# Mutants of a nanobody against a Post-SET domain-containing protein

The target was a Post-SET domain-containing protein from saccharomyceta.

Target sequence: MAPIAVQEATPTPCTTTTTPQPTHPGLIQVNRSPKAFGSSASSLVSLPAGAVFAKITTATPSKKAYTSVQTGRDSHIELNSDLVFCNHSCDPSLNFDMDKMEVRVVDDRPLKVGDALTFFYPSSEWEMDQAFNCNCGSTKCKGWISGAKTMGREELEGYWLNPHIEEMLRERDGQL

Starting nanobody, numbered sequentially along the chain: EVQLVESGGGLVQAGGSLRLSCVASGITISNNYMAWYRQPPGNERDWVATIFDDRIRYADSVKGRFTVSRDNAKNTLYLQMNSLEPEDTATYYCWDVDSDIWGQGTLVTVSS

Predicted starting complex, target first:
């Protein structure tokens, strides 16, 4: 999987320069940047740990691509919403549950207004289409991010992982 | 045909050193994600290290004692193991992550 957050947030105007309509008004503030890979998303709400932030309702089936999100061993979707602006973080604010098609606040801390909306890309991506060097700044930073396939089990400790990632890790490690 | 063949395992006393080799044929490994895993007797495979280009990550249990290197001219990945401990006893496998090919493994036994 490519870094979803660096798909730029290009407006899709028909014939004008107007800003495209938000897909998650009152929840997501898209922070558009003219610099390559500079766009991001911030929270407009405060929510307790583990709370549902949003349902994923606009997804369409896709082949593995720079912009796709993996939902199972062999399945991928395009988000088709402002959720695409959620960048990778090694200390994320959100879990993208691709089995239930919902985005939840992480389990160990609340979400506050103004927080960056981020998730741990290897939590859904086994083998990313485009890997990248992470600049999240966290003490937990993993450096090079290429999906869970290249990560040792100890590097994934403490992260919530999608069921398909857990299954693929068990197979790699000989646990059936 | 694509093959990875590990060698260099054997019996060594605690505190000793071994160098494992993983020779690739049928593929060029110079730009591939490669990894070393080990499987202690009766257990699942444990991650040891991953290398991509010149970036190497190590499991905490081996950091400072084990070193991965790659010789592109010989199409060979190495694992230099120093200060070996009985807990390092395992079958060691190399893995070309990009092609998803595992070697057959080489047994390392560390005696007290």
């Amino acid at each position: 999987m490519a870094p979803i957050a660096v798909q730029e947030a290009t407006p899709t105007p028909c014939t004008t320069t107007t800003t495209p309509q938000p897909t998650h008004p009152g929840l997501i503030q898209v922070n558009r940047s003219p610099k390559a890979f500079g766009s991001s998303a911030s929270s407009l709400v405060s929510l307790p740990a583990g709370a549902v932030f949003a349902k994923i309702t606009t997804a369409t089936p896709s082949k593995k691509a720079y912009t796709s999100v993996q939902t199972g061993r062999d399945s991928h979707i395009e988000l088709n919403s402002d959720l695409v602006f959620c960048n990778h973080s090694c200390d994320p604010s959100l879990n993208f549950d691709m089995d239930k098609m919902e985005v939840r606040v992480v389990d160990d801390r609340p979400l506050k207004v103004g927080d960056a909306l981020t998730f741990f890309y290897p939590s859904s991506e086994w083998e990313m289409d485009q890997a990248f060097n992470c600049n999240c700044g966290s003490t937990k930073c993993k450096g090079w991010i290429s999906g869970a396939k290249t990560m040792g089990r100890e590097e994934l400790e403490g992260y919530w992982l999608n069921p398909h990632i857990e299954e693929m890790l068990r197979e790699r490690d000989g646990q059936l | 045909e694509v093959q990875l063949v590990e060698s260099g395992g054997g019996l060594v006393q605690a505190g000793g050193s071994l160098r494992l080799s993983c020779v690739a044929s049928g593929i060029t490994i110079s730009n591939n994600y490669m990894a070393w895993y080990r499987q202690p007797p009766g257990n699942e495979r444990d991650w040891v290290a991953t290398i991509f280009d010149d970036r190497i990550r190590y499991a905490d249990s081996v950091k400072g004692r084990f070193t991965v290197s790659r010789d592109n001219a010989k199409n060979t990945l190495y694992l230099q193991m120093n200060s070996l401990e009985p807990e390092d006893t395992a079958t060691y496998y190399c893995w070309d992550v990009d092609s998803d090919i595992w070697g057959q493994g080489t047994l390392v036994t560390v005696s007290s």

All structures and binding outcomes below are computed predictions, with no affinity measurements behind them.

## 1. W95D

Trp95, in the binder's CDR3, packed against target Lys149 and Arg172. The W95D mutant was predicted to bind far worse than the starting design, and no reliable pose emerged. Although aspartate complements both residues in charge, it probably could not replace the broad ring lying against their long side chains.

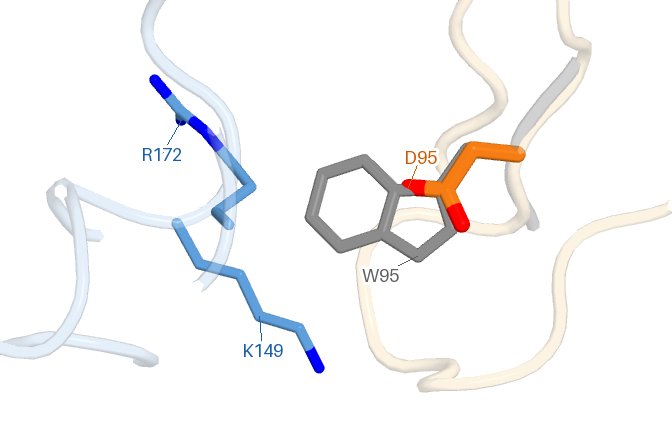
W95D beside target Lys149 and Arg172, with the old side chain in gray, the new one in orange and target residues in blue. These views use one predicted model apiece and draw its polar contacts as dashes; the text counts only contacts that most of the models share.

## 2. A59Y

Ala59 in CDR2 only grazed target Glu154. When A59Y was modeled, the complex was strongly destabilized and its arrangement became uncertain. So light a contact does not explain the loss, though a large ring may not fit here.

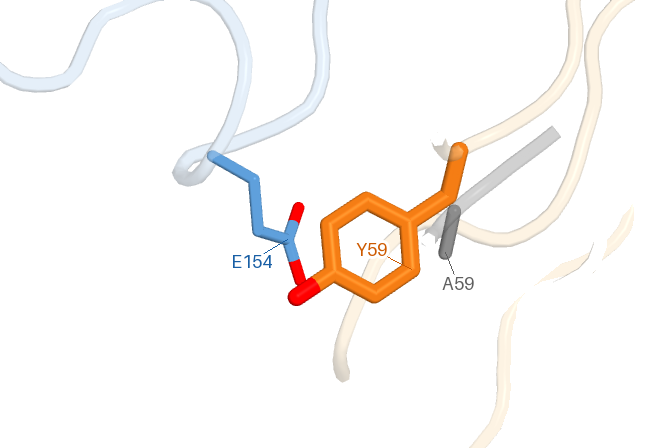
A59Y near target Glu154.

## 3. D100F

Asp100 in CDR3 lay at the edge of contact with target Lys149. With D100F, predicted binding worsened sharply. The mutant could not be placed with confidence, perhaps because a helpful negative charge near the lysine was gone.

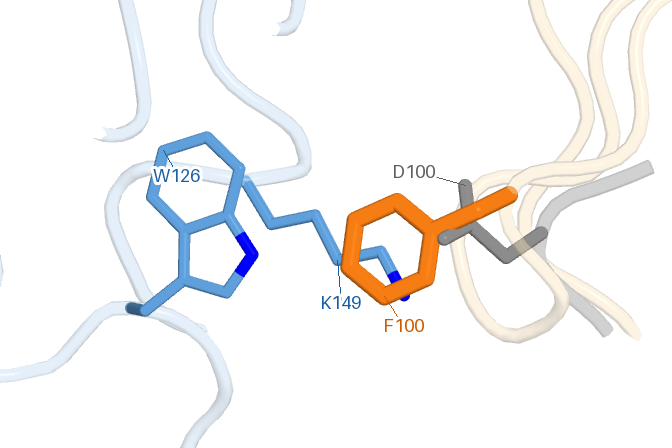
D100F with target Trp126 and Lys149.

## 4. Y58K

Tyr58 in CDR2 made marginal contact with target Glu154. The computed effect of Y58K was negligible, and the starting sequence remained the working design. Lys58 was just as peripheral, apparently gaining nothing from the nearby acid.

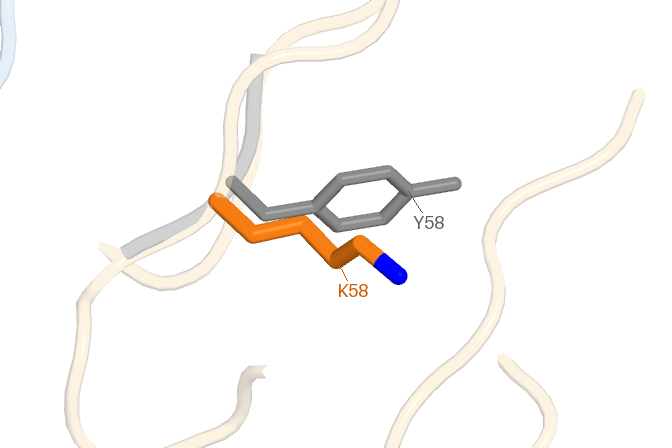
Y58K in the binder's CDR2.

## 5. R57Y

Arg57 in CDR2 hydrogen-bonded to the backbone of target Thr150, and it packed and formed a salt bridge with target Glu155. The R57Y mutant was expected to bind much more weakly. It had no dependable pose, consistent with tyrosine lacking the charge to pair with Glu155.

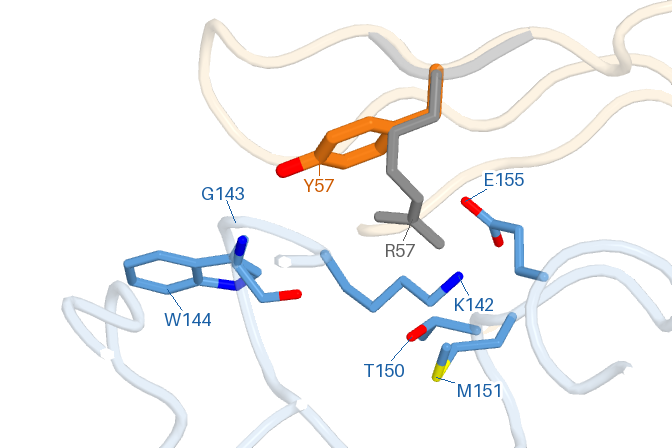
R57Y with target residues including Trp144, Thr150 and Glu155.

## 6. R55N

Arg55 in CDR2 rested against target Trp144. Modeling R55N stabilized the complex, and this mutant became the working design. Asn55 made no persistent target contact, and binder Tyr33 stopped packing on target Ser146, so the contacts do not account for the gain.

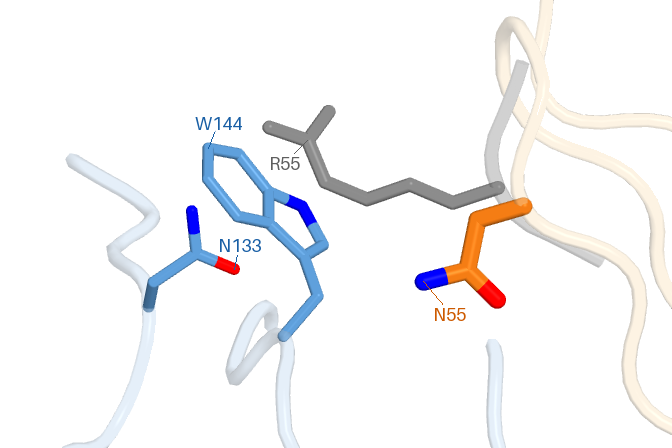
R55N with target Asn133 and Trp144.

## 7. F52K

Phe52 in CDR2 also packed on target Trp144. Predicted binding held about level with F52K, which was not carried forward. Lys52 had no lasting contact with the target, suggesting that the ring was dispensable in this background.

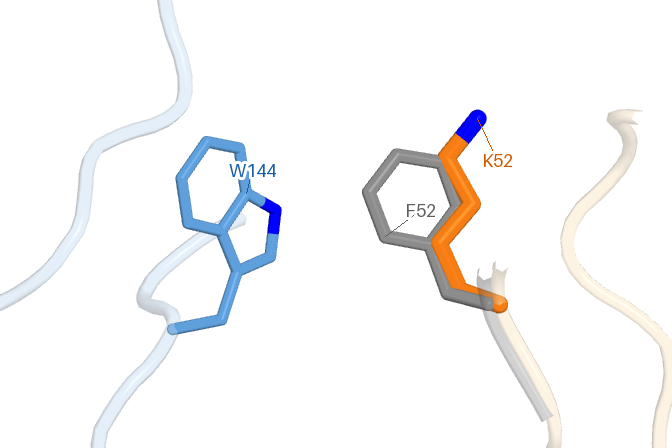
F52K beside target Trp144.

## 8. R57Y with Asn55 present

Arg57 still linked the binder to the target's Thr150 backbone and Glu155. Relative to the working design, R57Y greatly reduced computed binding. The nanobody took a different pose, with Tyr57 against target Pro48 and Ala51 and hydrogen-bonded to the backbone of target Val52. The move suggests that arginine had anchored the original pose.

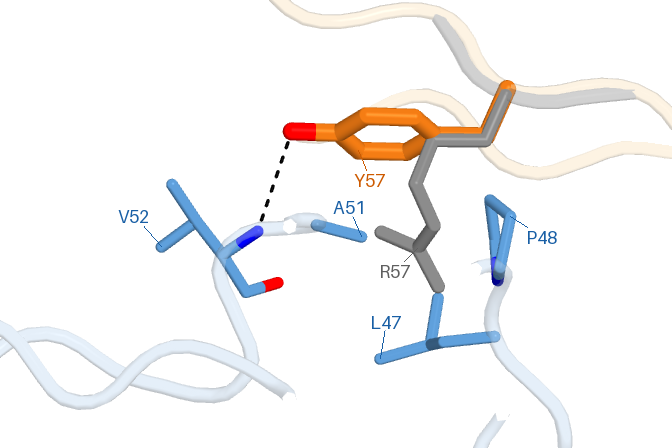
R57Y with target Leu47, Pro48, Ala51 and Val52.

## 9. D100Y

Asp100 again only skirted target Lys149. The D100Y mutant was predicted to bind far less well, and its placement was unresolved. Tyrosine's hydroxyl offered no rescue over phenylalanine, which points to either the lost charge or the added bulk.

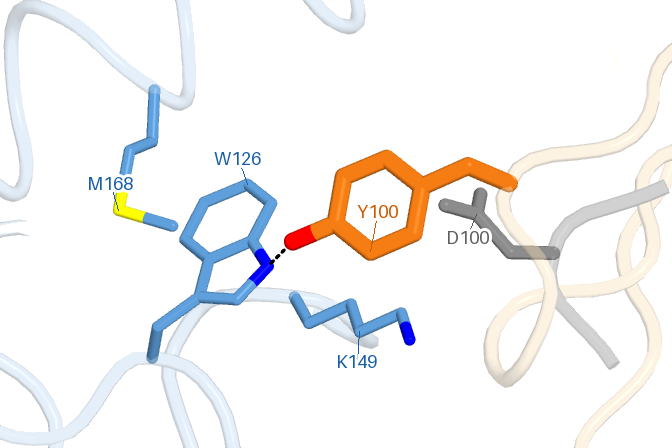
D100Y with target Trp126, Lys149 and Met168.

## 10. T50E

Binder Thr50 in CDR2 had hydrogen-bonded to the backbone of target Thr150 at the start, but now touched that residue only lightly. When T50E was modeled, the complex was severely destabilized, with no trustworthy pose. A longer, charged side chain may be hard to accommodate so close to the target's backbone.

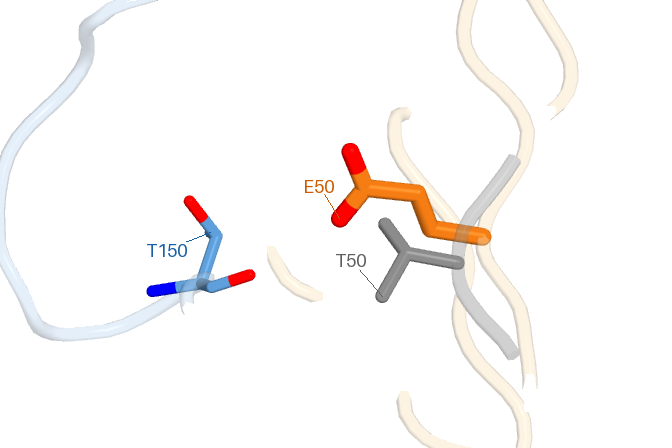
T50E near target Thr150.

## 11. Y33Q

Tyr33 in CDR1 hydrogen-bonded to target Trp144 and packed on it and on target Thr150. With Y33Q, predicted binding improved, and the mutation joined R55N in the working design.

Gln33 hydrogen-bonded to both Trp144 and Ser146 of the target while still packing on Thr150. Binder Thr50 and Asn55 now packed on Trp144, and Thr50 regained its bond to the Thr150 backbone. The slimmer amide, which can both donate and accept hydrogen bonds, probably let CDR2 settle closer.

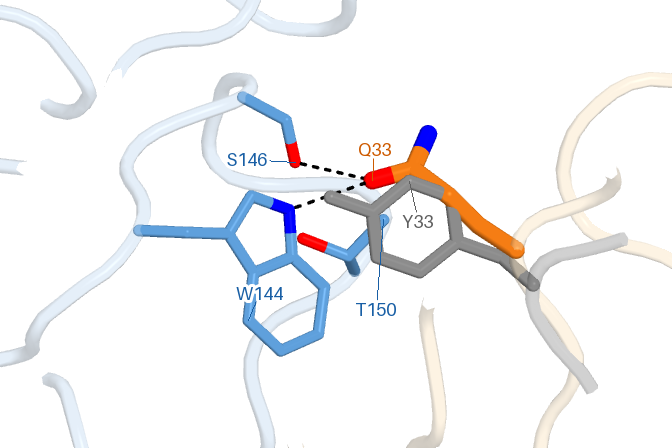
Y33Q with target Trp144, Ser146 and Thr150.

## 12. R57Y with Gln33 and Asn55 present

Arg57 now packed on target Trp144 in addition to its contacts with Thr150 and Glu155. Computed binding with R57Y fell far below that of the working design. The pose shifted again, bringing Tyr57 to target Pro48, Ala51 and the Val52 backbone. The contacts gained with Gln33 apparently could not hold the site without the arginine.

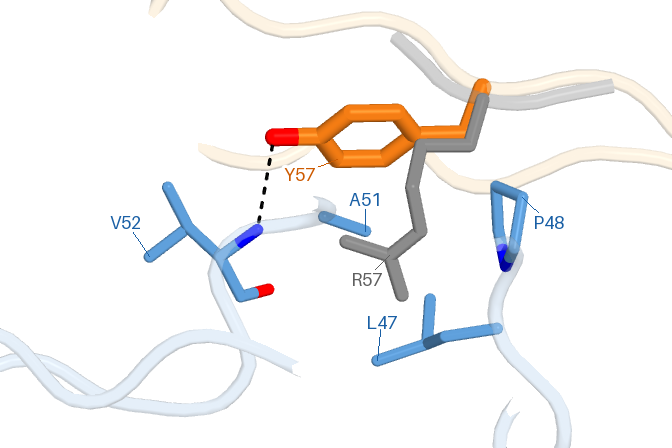
R57Y alongside target Leu47, Pro48, Ala51 and Val52.

## 13. F52K with Gln33 and Asn55 present

Phe52 packed on target Trp144, now alongside binder Thr50, Asn55 and Arg57. The F52K mutant was expected to bind worse than the working design.

Lys52 still lay against Trp144, but Gln33 lost its hydrogen bond to that residue, and Thr50 and Asn55 no longer packed on it. The phenyl ring may support this closer arrangement, which would explain why the same mutation was neutral before Gln33 was introduced.

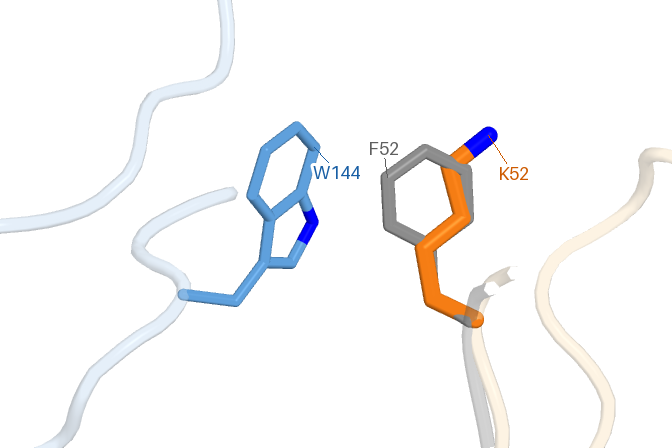
F52K next to target Trp144.

## 14. V97I

Val97 in CDR3 packed on target Lys149 and Thr150 and hydrogen-bonded to Lys149 through its own backbone. Modeling V97I gave a more stable complex, and the mutation was added to the working design. Ile97 kept the same contacts, so they do not explain the gain directly. Its extra carbon may have filled the space better while preserving valine's branched shape.

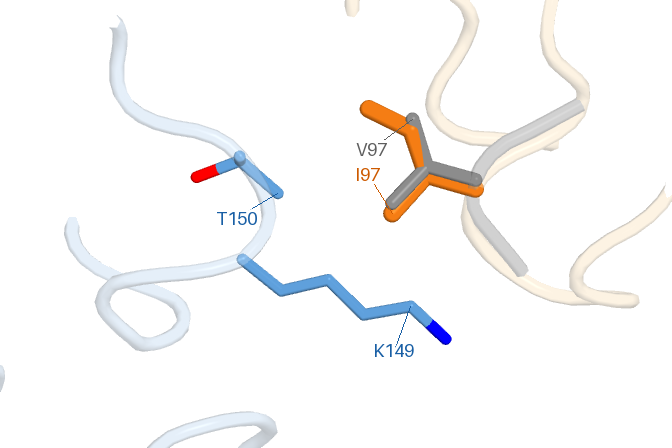
V97I with target Lys149 and Thr150.

## 15. Q33S

Gln33 hydrogen-bonded to target Trp144 and Ser146 and packed on target Thr150. With Q33S, predicted binding dropped steeply. Ser33 held no stable target contact, and binder Thr50, Asn55 and Arg57 all lost their packing on Trp144. Serine is polar but was probably too short to reach partners that both tyrosine and glutamine had reached.

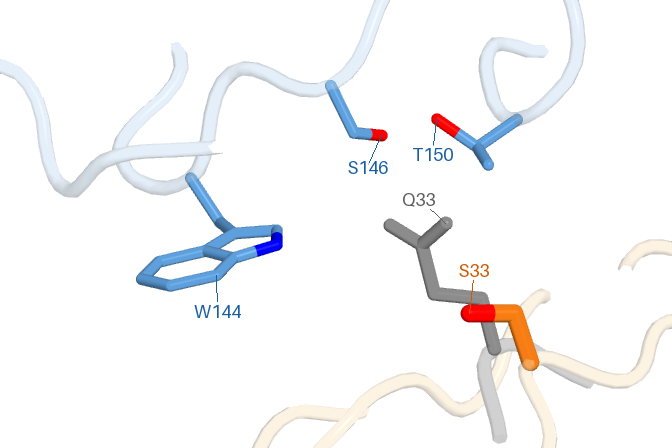
Q33S with target Trp144, Ser146 and Thr150.

## 16. Y58N

Tyr58 had no consistent target contact at this stage. Computed binding with Y58N was comparable to that of the working design, which was left unchanged. Asn58 merely brushed target Glu154. Together with Y58K, this suggests that the side chain contributes little.

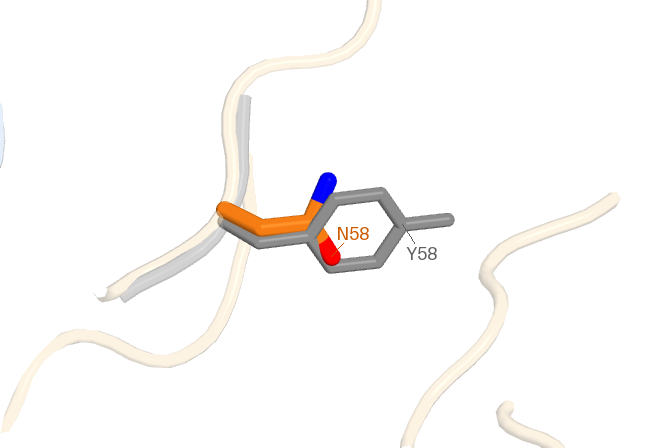
Y58N in the binder's CDR2.

## 17. R57V

Arg57 retained its packing on target Trp144 and Glu155, its salt bridge with Glu155 and its bond to the Thr150 backbone. The R57V mutant was predicted to bind far worse and gave no credible pose. Valine, like tyrosine, likely failed to replace arginine's combination of reach, positive charge and hydrogen-bond donors.

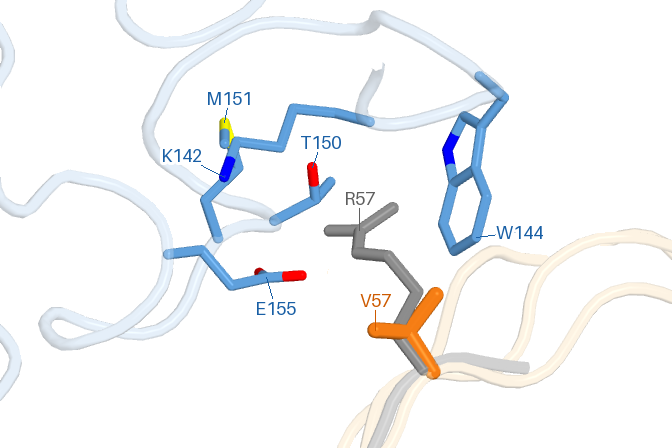
R57V with target residues including Trp144, Thr150 and Glu155.

## The final design

The best design was Y33Q/R55N/V97I, which had a confidently modeled interface and was predicted to bind far better than the starting nanobody.

Final sequence: EVQLVESGGGLVQAGGSLRLSCVASGITISNNQMAWYRQPPGNERDWVATIFDDNIRYADSVKGRFTVSRDNAKNTLYLQMNSLEPEDTATYYCWDIDSDIWGQGTLVTVSS

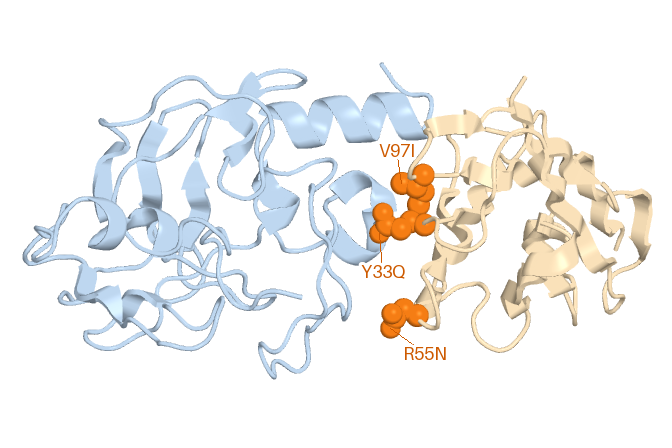
The final complex, with the target in pale blue, the binder in pale orange and the side chains that differ from the start as orange spheres.

## What the predictions favor

Around target Trp144, Ser146 and Thr150, the predictions favor a polar side chain with enough reach at binder position 33, where glutamine did best. With Gln33 present, they prefer phenylalanine to lysine at 52. They also favor the small Thr50, asparagine over arginine at 55, and above all Arg57, which ties the Thr150 backbone to Glu155.

Against target Lys149 and its neighbors Thr150 and Arg172, they favor the large ring of binder Trp95 and the branched, nonpolar Ile97. Asp100 is also preferred, and it formed a salt bridge with Lys149 in the final model.

The binder's framework supplied further contacts: Tyr37 with target Arg172, Glu44 and Arg45 with Asp173, Glu44 with Gln175, Trp47 with Gly152, Glu154 and Glu155, and the Asp60 backbone with Glu154. These positions were never mutated, so their preferences are untested.

The predictions argue against replacing Arg57, shortening position 33 to serine, placing an acid at 50 or 95, or placing an aromatic ring at 59 or 100. Light contact was no guarantee of tolerance: position 58 accepted both substitutions tried, whereas 59 and 100 accepted none.